User: The target is the ribonuclease E inhibitor RraB from Paraburkholderia: MSNQTDTERDSVPPFYMPMAEVPPSTFISTRMAGKEDDADIIALSDMVKRLRANGDSPYQYHDIWHTAHFGSTENADCFVNWLDGRSFCSIFRCHLDETGWLVSAFNHGSTDLTELIKWYCMVRDQVQESGGRYMEIRVRVMGDETG
The starting minibinder is: MPELSEEAKELLREAFEYFSGLVSEVRENQKGASEEELLELVRELQDVFFRMMQYAVKKSPEIRDFFRF

Predicted structure:
């Protein structure tokens, strides 16, 4: 905290991002049943179709967000520790009262269907192994040149 | 390896402190919220995180090269 003024403030001013300088983005979100059946694969296929219809390019690397629920801090920590040992770029979690935690994290990847299925299944399986429930996969549309 | 300027480092520090505060606010204000309401808040946090990084890169383009993986 570098300050050379003798002036003290009643409160530290918050950093606010000027939203007018950052254009809005289109996100595609898909709730996943997590039942380990063909319904999840169909949902991902539909997600890819919606991405392409919105101009998304599979050749771009995306932030692919995963969100899951855990009924205890111990279970959430187990999953977070697993994420730390992998190629996930950011992890945050929100505490639900006594019912548990929502954990959200993203990996970099393409929206090629095969790659998306690979990431989804890997994360879903570990969520289940950690005692949690996978909820949602979410991706920003990244199109401009050819996509 | 390229080093970020002091201005870029400060921008990132302020951005991540801002984001951490938003996460803490969600944690403090979730009492009584349904799972669906909390999921909506998580979606908002995801949106803010992305826009925060877009803003940071716009203000200091060197940040893009540092965070590309």
């Amino acid at each position: 905290m570098s300050n050379q003024t003798d002036t003290e403030r009643d409160s530290v001013p918050p950093f606010y991002m000027p939203m007018a300088e950052v254009p809005p983005s289109t996100f595609i979100s898909t709730r996943m049943a997590g039942k380990e059946d063909d319904a999840d694969i169909i949902a991902l296929s539909d997600m890819v179709k919606r991405l392409r219809a919105n101009g998304d390019s599979p050749y771009q690397y995306h932030d692919i967000w995963h969100t899951a629920h855990f009924g205890s801090t111990e279970n959430a920590d187990c999953f977070v520790n697993w994420l730390d040992g992998r190629s996930f770029c950011s992890i945050f979690r929100c505490h639900l009262d006594e019912t548990g935690w929502l954990v959200s994290a993203f990996n970099h990847g393409s929206t090629d269907l095969t790659e998306l299925i690979k990431w989804y299944c890997m994360v879903r399986d570990q969520v289940q192994e950690s005692g949690g429930r996978y909820m949602e996969i979410r991706v920003r549309v990244m199109g401009d040149e050819t996509g | 390896m390229p080093e970020l300027s002091e201005e870029a480092k400060e921008l990132l520090r302020e951005a991540f402190e801002y984001f951490s505060g938003l996460v803490s606010e969600v944690r403090e204000n979730q009492k009584g919220a349904s799972e669906e309401e909390l999921l909506e808040l998580v979606r908002e946090l995801q949106d803010v995180f992305f826009r925060m990084m877009q803003y940071a890169v716009k203000k200091s383009p060197e940040i893009r090269d540092f965070f590309r993986f």
Where do they meet?

Advisor: Binder helix 2 lies across the target's sheet, including W65, T67, F92 and R138, while helix 1 reaches target F15, F92 and C94. All structures and outcomes here are computed, and none is confirmed by experiment.

User: The first round changes the binder by F49W. F49 rests against target W65, S90 and F106. What happens?

Advisor: The modelled interaction is essentially unchanged, so the starting design stays the parent, the best so far. Tryptophan meets the same three residues, apparently gaining nothing from its extra bulk.

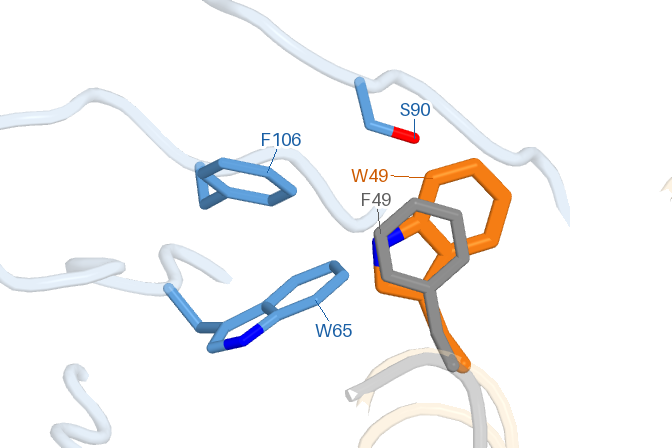
F49W beside target W65, S90 and F106, with the old side chain gray, the new one orange and target residues blue. The close-ups each come from a single predicted structure, whose polar contacts are dashed; the text counts only contacts that most of the models share.

User: What about R27I/E35W? In helix 1, R27 touches target C94; in helix 2, E35 forms a salt bridge with target R133.

Advisor: The pair is predicted to diminish binding. I27 still touches C94, while W35 trades the bridge for packing on target H69, T99 and L102. That may be a poor exchange, though either change could be responsible.

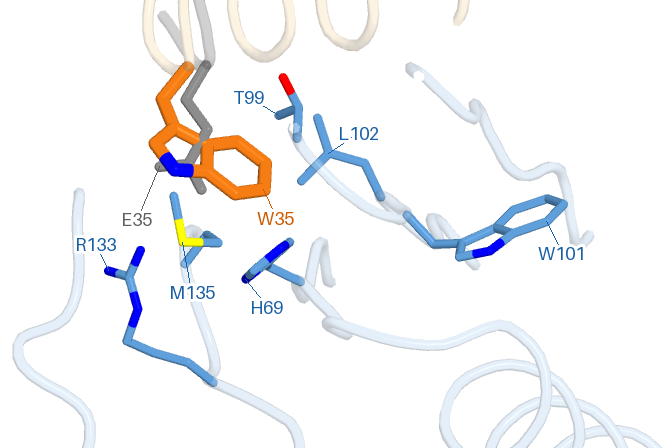
E35W with target H69, T99, L102 and R133.

User: And F50Q? F50, in helix 2, lies against target F27 and R140.

Advisor: The modelled interaction gets stronger, and this becomes the parent. Q50 keeps both contacts and hydrogen-bonds to target D63 and R140, while binder Q54 gains a bond to target S25. An amide, both donor and acceptor, probably suits these charged neighbors better than a ring.

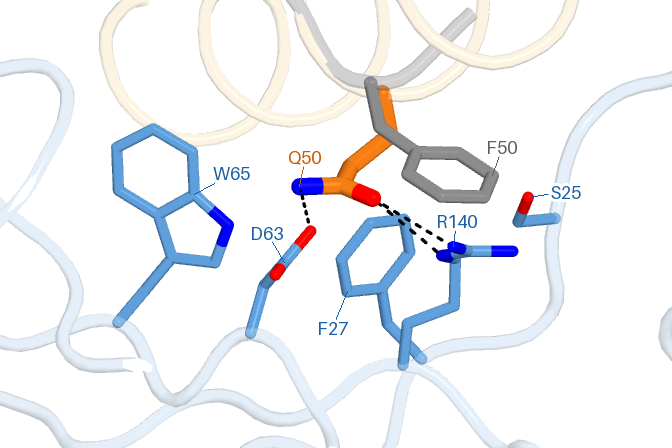
F50Q among target S25, F27, D63 and R140.

User: Next is R27L/E35W. R27 now grazes target R93 and H95; E35 pairs with target R133 and touches M135.

Advisor: The calculation disfavors it. L27 reaches target C94, and W35 meets target H69, L96, T99 and L102. The salt bridge disappears, as does binder Q30's bond to the target H95 backbone, and added hydrophobic contact seemingly fails to compensate.

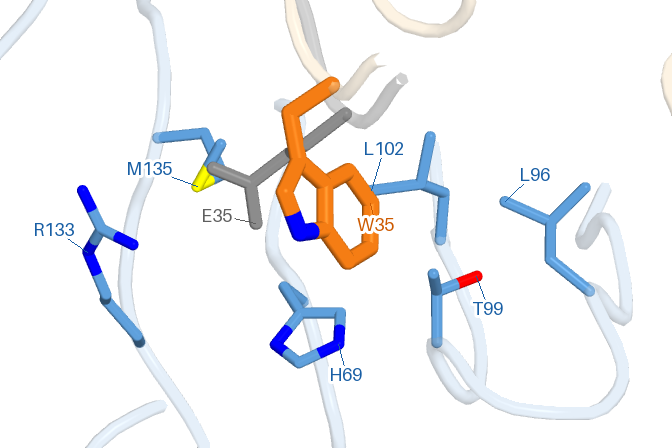
E35W near target H69, L96, L102 and R133.

User: How about Y18L/Q30L? In helix 1, Y18 touches target F15, Y16 and M19. Q30, in the following loop, bonds to the target H95 backbone and touches L96.

Advisor: This design is much less likely to bind, by the model. L18 keeps only F15, L30 keeps only L96, and the binder shifts, drawing its V23 and V42 off target F92. Both losses may loosen its seating, but their effects cannot be separated.

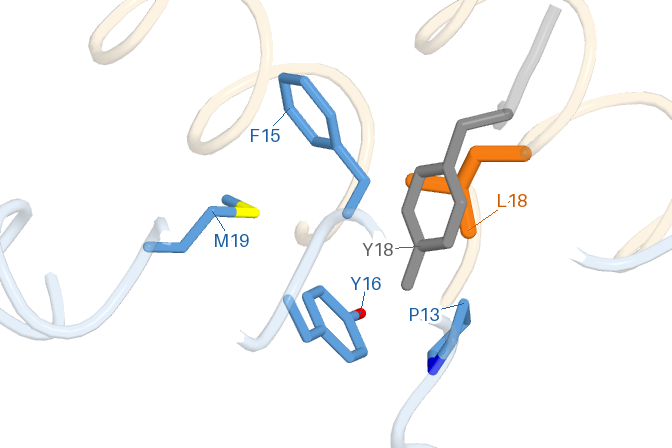
Y18L beside target F15, Y16 and M19.

User: Then F49L/K59R? F49 covers target W65, S90 and F106, while K59, in helix 2, brushes target E21.

Advisor: Together they are expected to hurt. L49 retains only W65, and R59 finds no lasting partner. Since tryptophan is tolerated at 49, this patch plausibly needs a broad ring, though K59R may contribute.

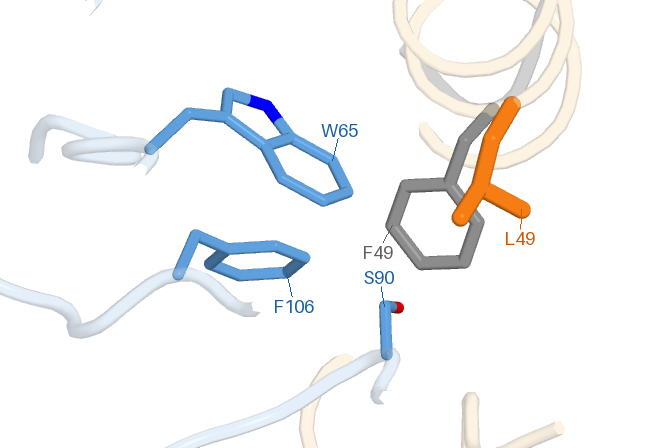
F49L against target W65, S90 and F106.

User: What does Q46E do? Midway along helix 2, Q46 touches target W65 and F92 and hydrogen-bonds to T67, S104 and R138.

Advisor: The modelled interaction gets much weaker. E46 keeps the T67 and S104 bonds and even forms a salt bridge with R138, but loses F92. Burying a charge probably costs more than the bridge repays.

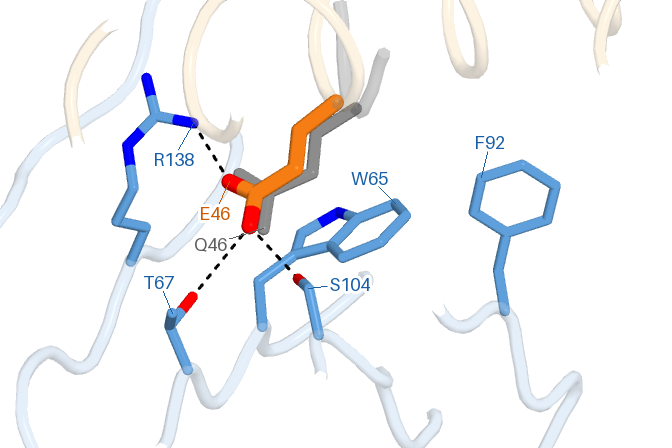
Q46E among target W65, T67, F92, S104 and R138.

User: And L45W? L45, in helix 2, sits against target F92.

Advisor: It is predicted to diminish binding. W45 adds target C94, while binder V23 leaves F92. Crowding is possible, but V23 loses that contact in many variants, so the evidence is thin.

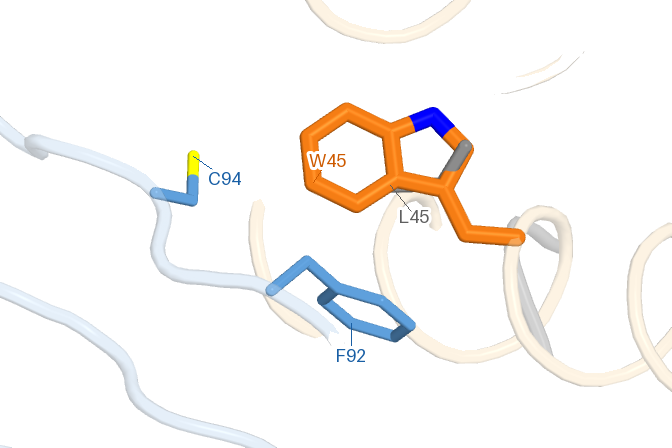
L45W beside target F92 and C94.

User: Consider E35V/Q50F. E35 meets target R133 and M135; Q50 touches target F27 and bonds to D63 and R140.

Advisor: The model makes this less likely to bind. V35 touches only target H69, and F50 lies on target S25 and R140 without hydrogen bonds. Undoing F50Q probably explains at least part, leaving the cost of E35V uncertain.

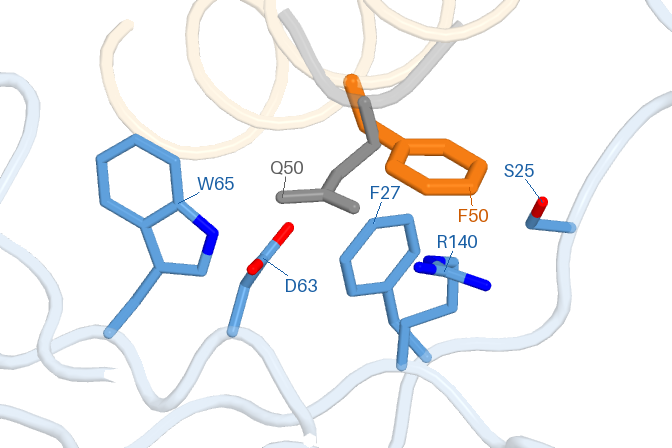
Q50F near target S25, F27, D63 and R140.

User: What of F19Y/M52L? In helix 1, F19 contacts target F92; in helix 2, M52 contacts target F15 and M19.

Advisor: The calculation disfavors the pair. Y19 keeps F92, but L52 loses M19, and binder Q54 loses its bond to target S25. Leucine's shorter reach or tyrosine's hydroxyl could be the cause.

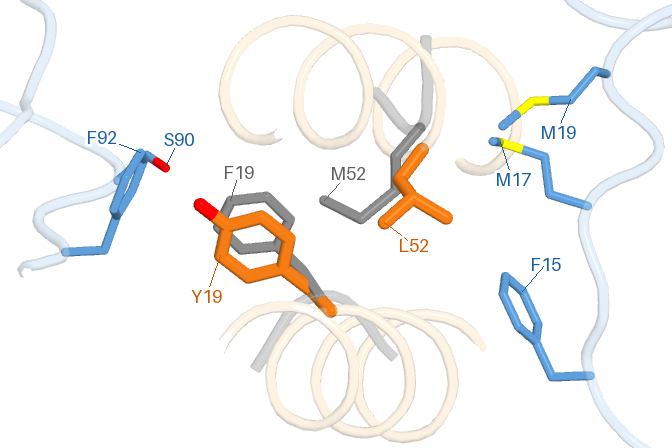
F19Y and M52L with target F15, M19 and F92.

User: Now L45D, at the leucine touching target F92?

Advisor: It is expected to hurt greatly. The model cannot place the binder with confidence, so no new contacts can be read. A carboxylate likely fits badly against this hydrophobic ring.

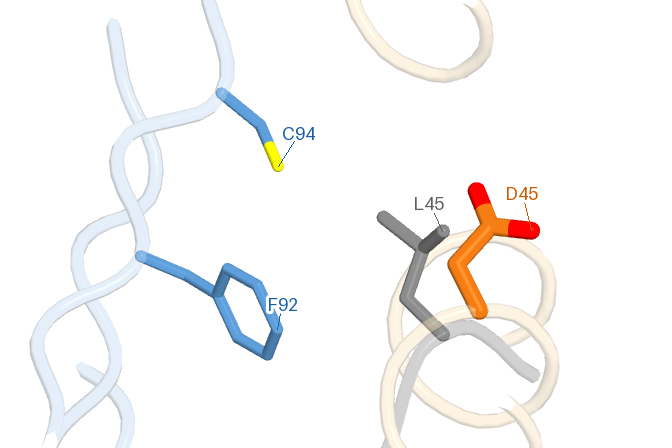
L45D with target F92 and C94.

User: How does R27N/Q30A fare? R27 skims target R93 and H95, while Q30 bonds to the target H95 backbone and touches L96.

Advisor: It is predicted to boost binding and becomes the parent, retaining F50Q. N27 hydrogen-bonds to the R93 and H95 backbone and touches target C94, while A30 makes no steady contact. The short amide seems to suit this strand's backbone, taking over Q30's role, though neither change appears alone.

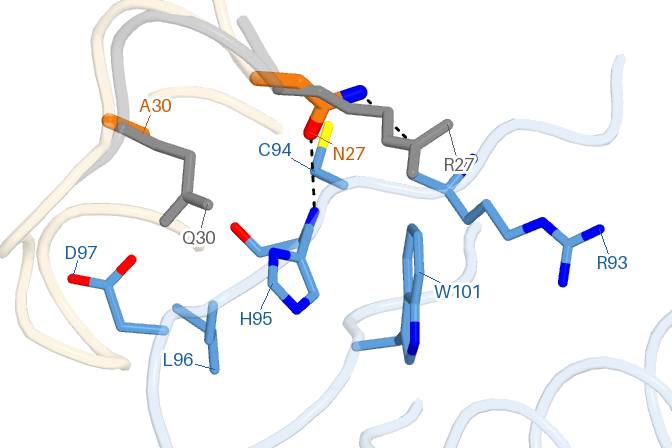
R27N and Q30A along target R93, C94, H95 and L96.

User: And Y18W/R68I? Y18 now touches just target F15; R68, in the binder's tail, grazes target Y61 and H108.

Advisor: Predicted binding holds about level, and the parent stays. W18 adds target M17 and I68 settles on Y61, but these contacts bring no evident net benefit.

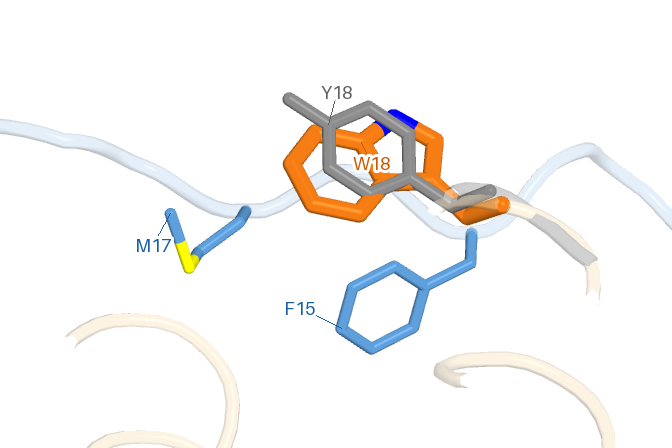
Y18W beside target F15 and M17.

User: What about R43W/Q54P, both in helix 2? R43 forms a salt bridge with target E136, close to the like-charged R31 and R138. Q54 bonds to target S25 and R140.

Advisor: The modelled interaction gets far weaker. W43 touches only R138, P54 has no steady partner, and the binder shifts. Proline may distort the helix, and the lost polar links could add to the damage.

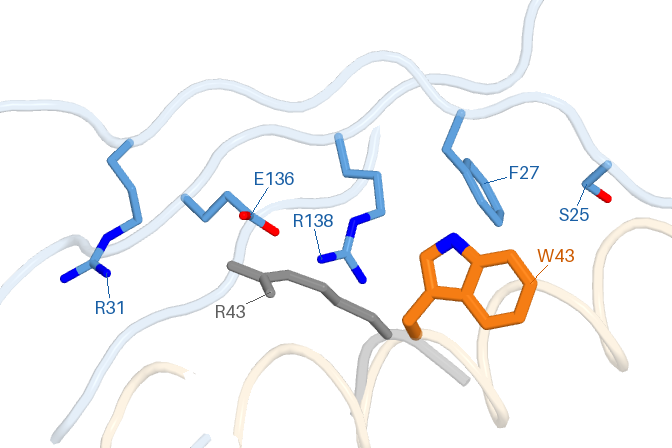
R43W near target R31, E136 and R138.

User: Then Q46K? Q46 still bonds to target T67, S104 and R138, beside W65 and F92.

Advisor: The calculation strongly disfavors it, yielding no reliable placement. Lysine would put a positive charge near R138 and cannot accept hydrogen bonds. With glutamate also disfavored, this site appears to want a neutral side chain.

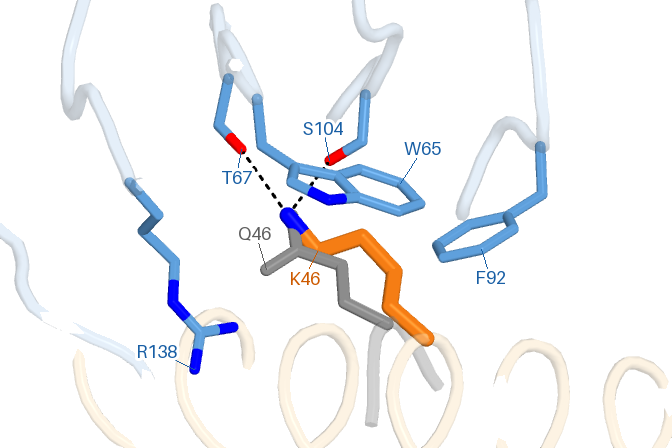
Q46K among target W65, T67, S104 and R138.

User: And K58R? K58, in helix 2, lightly touches target E21.

Advisor: The calculation is indifferent, so the parent stays. R58 bonds to the E21 backbone, a contact perhaps too exposed to matter.

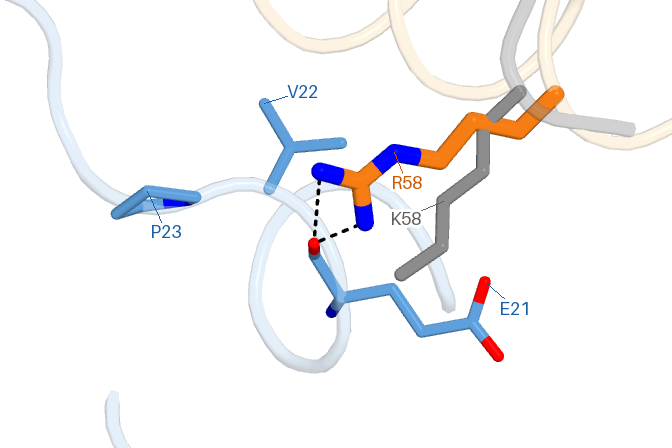
K58R beside target E21, V22 and P23.

User: Which design is best overall, and what does this target want?

Advisor: The best carries R27N/Q30A/F50Q, has a confidently modelled interface, and is far more likely to bind than the start, by the model: MPELSEEAKELLREAFEYFSGLVSEVNENAKGASEEELLELVRELQDVFQRMMQYAVKKSPEIRDFFRF

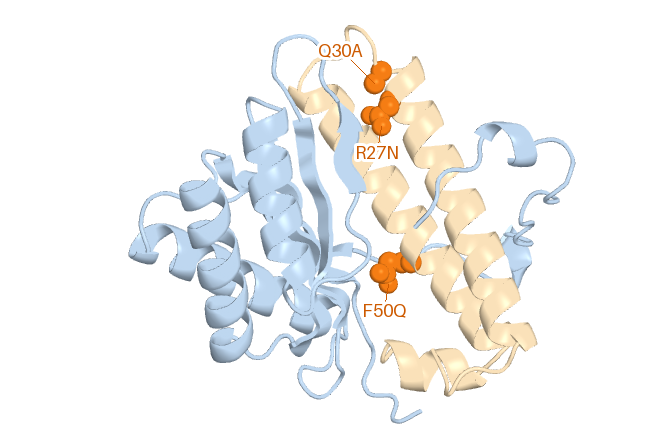
The final complex, target pale blue and binder pale orange, with side chains that differ from the start as orange spheres.

The predictions favor neutral amides at the target's polar sites. Binder Q46 serves target T67, S104 and R138, and Q50 serves target D63 and R140. N27, paired with A30, bonds to the target R93 and H95 backbone.

Around these, they favor hydrophobic packing, with leucine at binder 45 against target F92 and, less certainly, aromatics at 49 over target W65 and F106 and at 18 against target F15. Combined changes also suggest keeping binder E35 and R43 paired with target R133 and E136, and Q54 bonded to target S25 and R140.

They argue against either charge at binder 46, aspartate or tryptophan at 45, phenylalanine at 50, and probably proline within helix 2.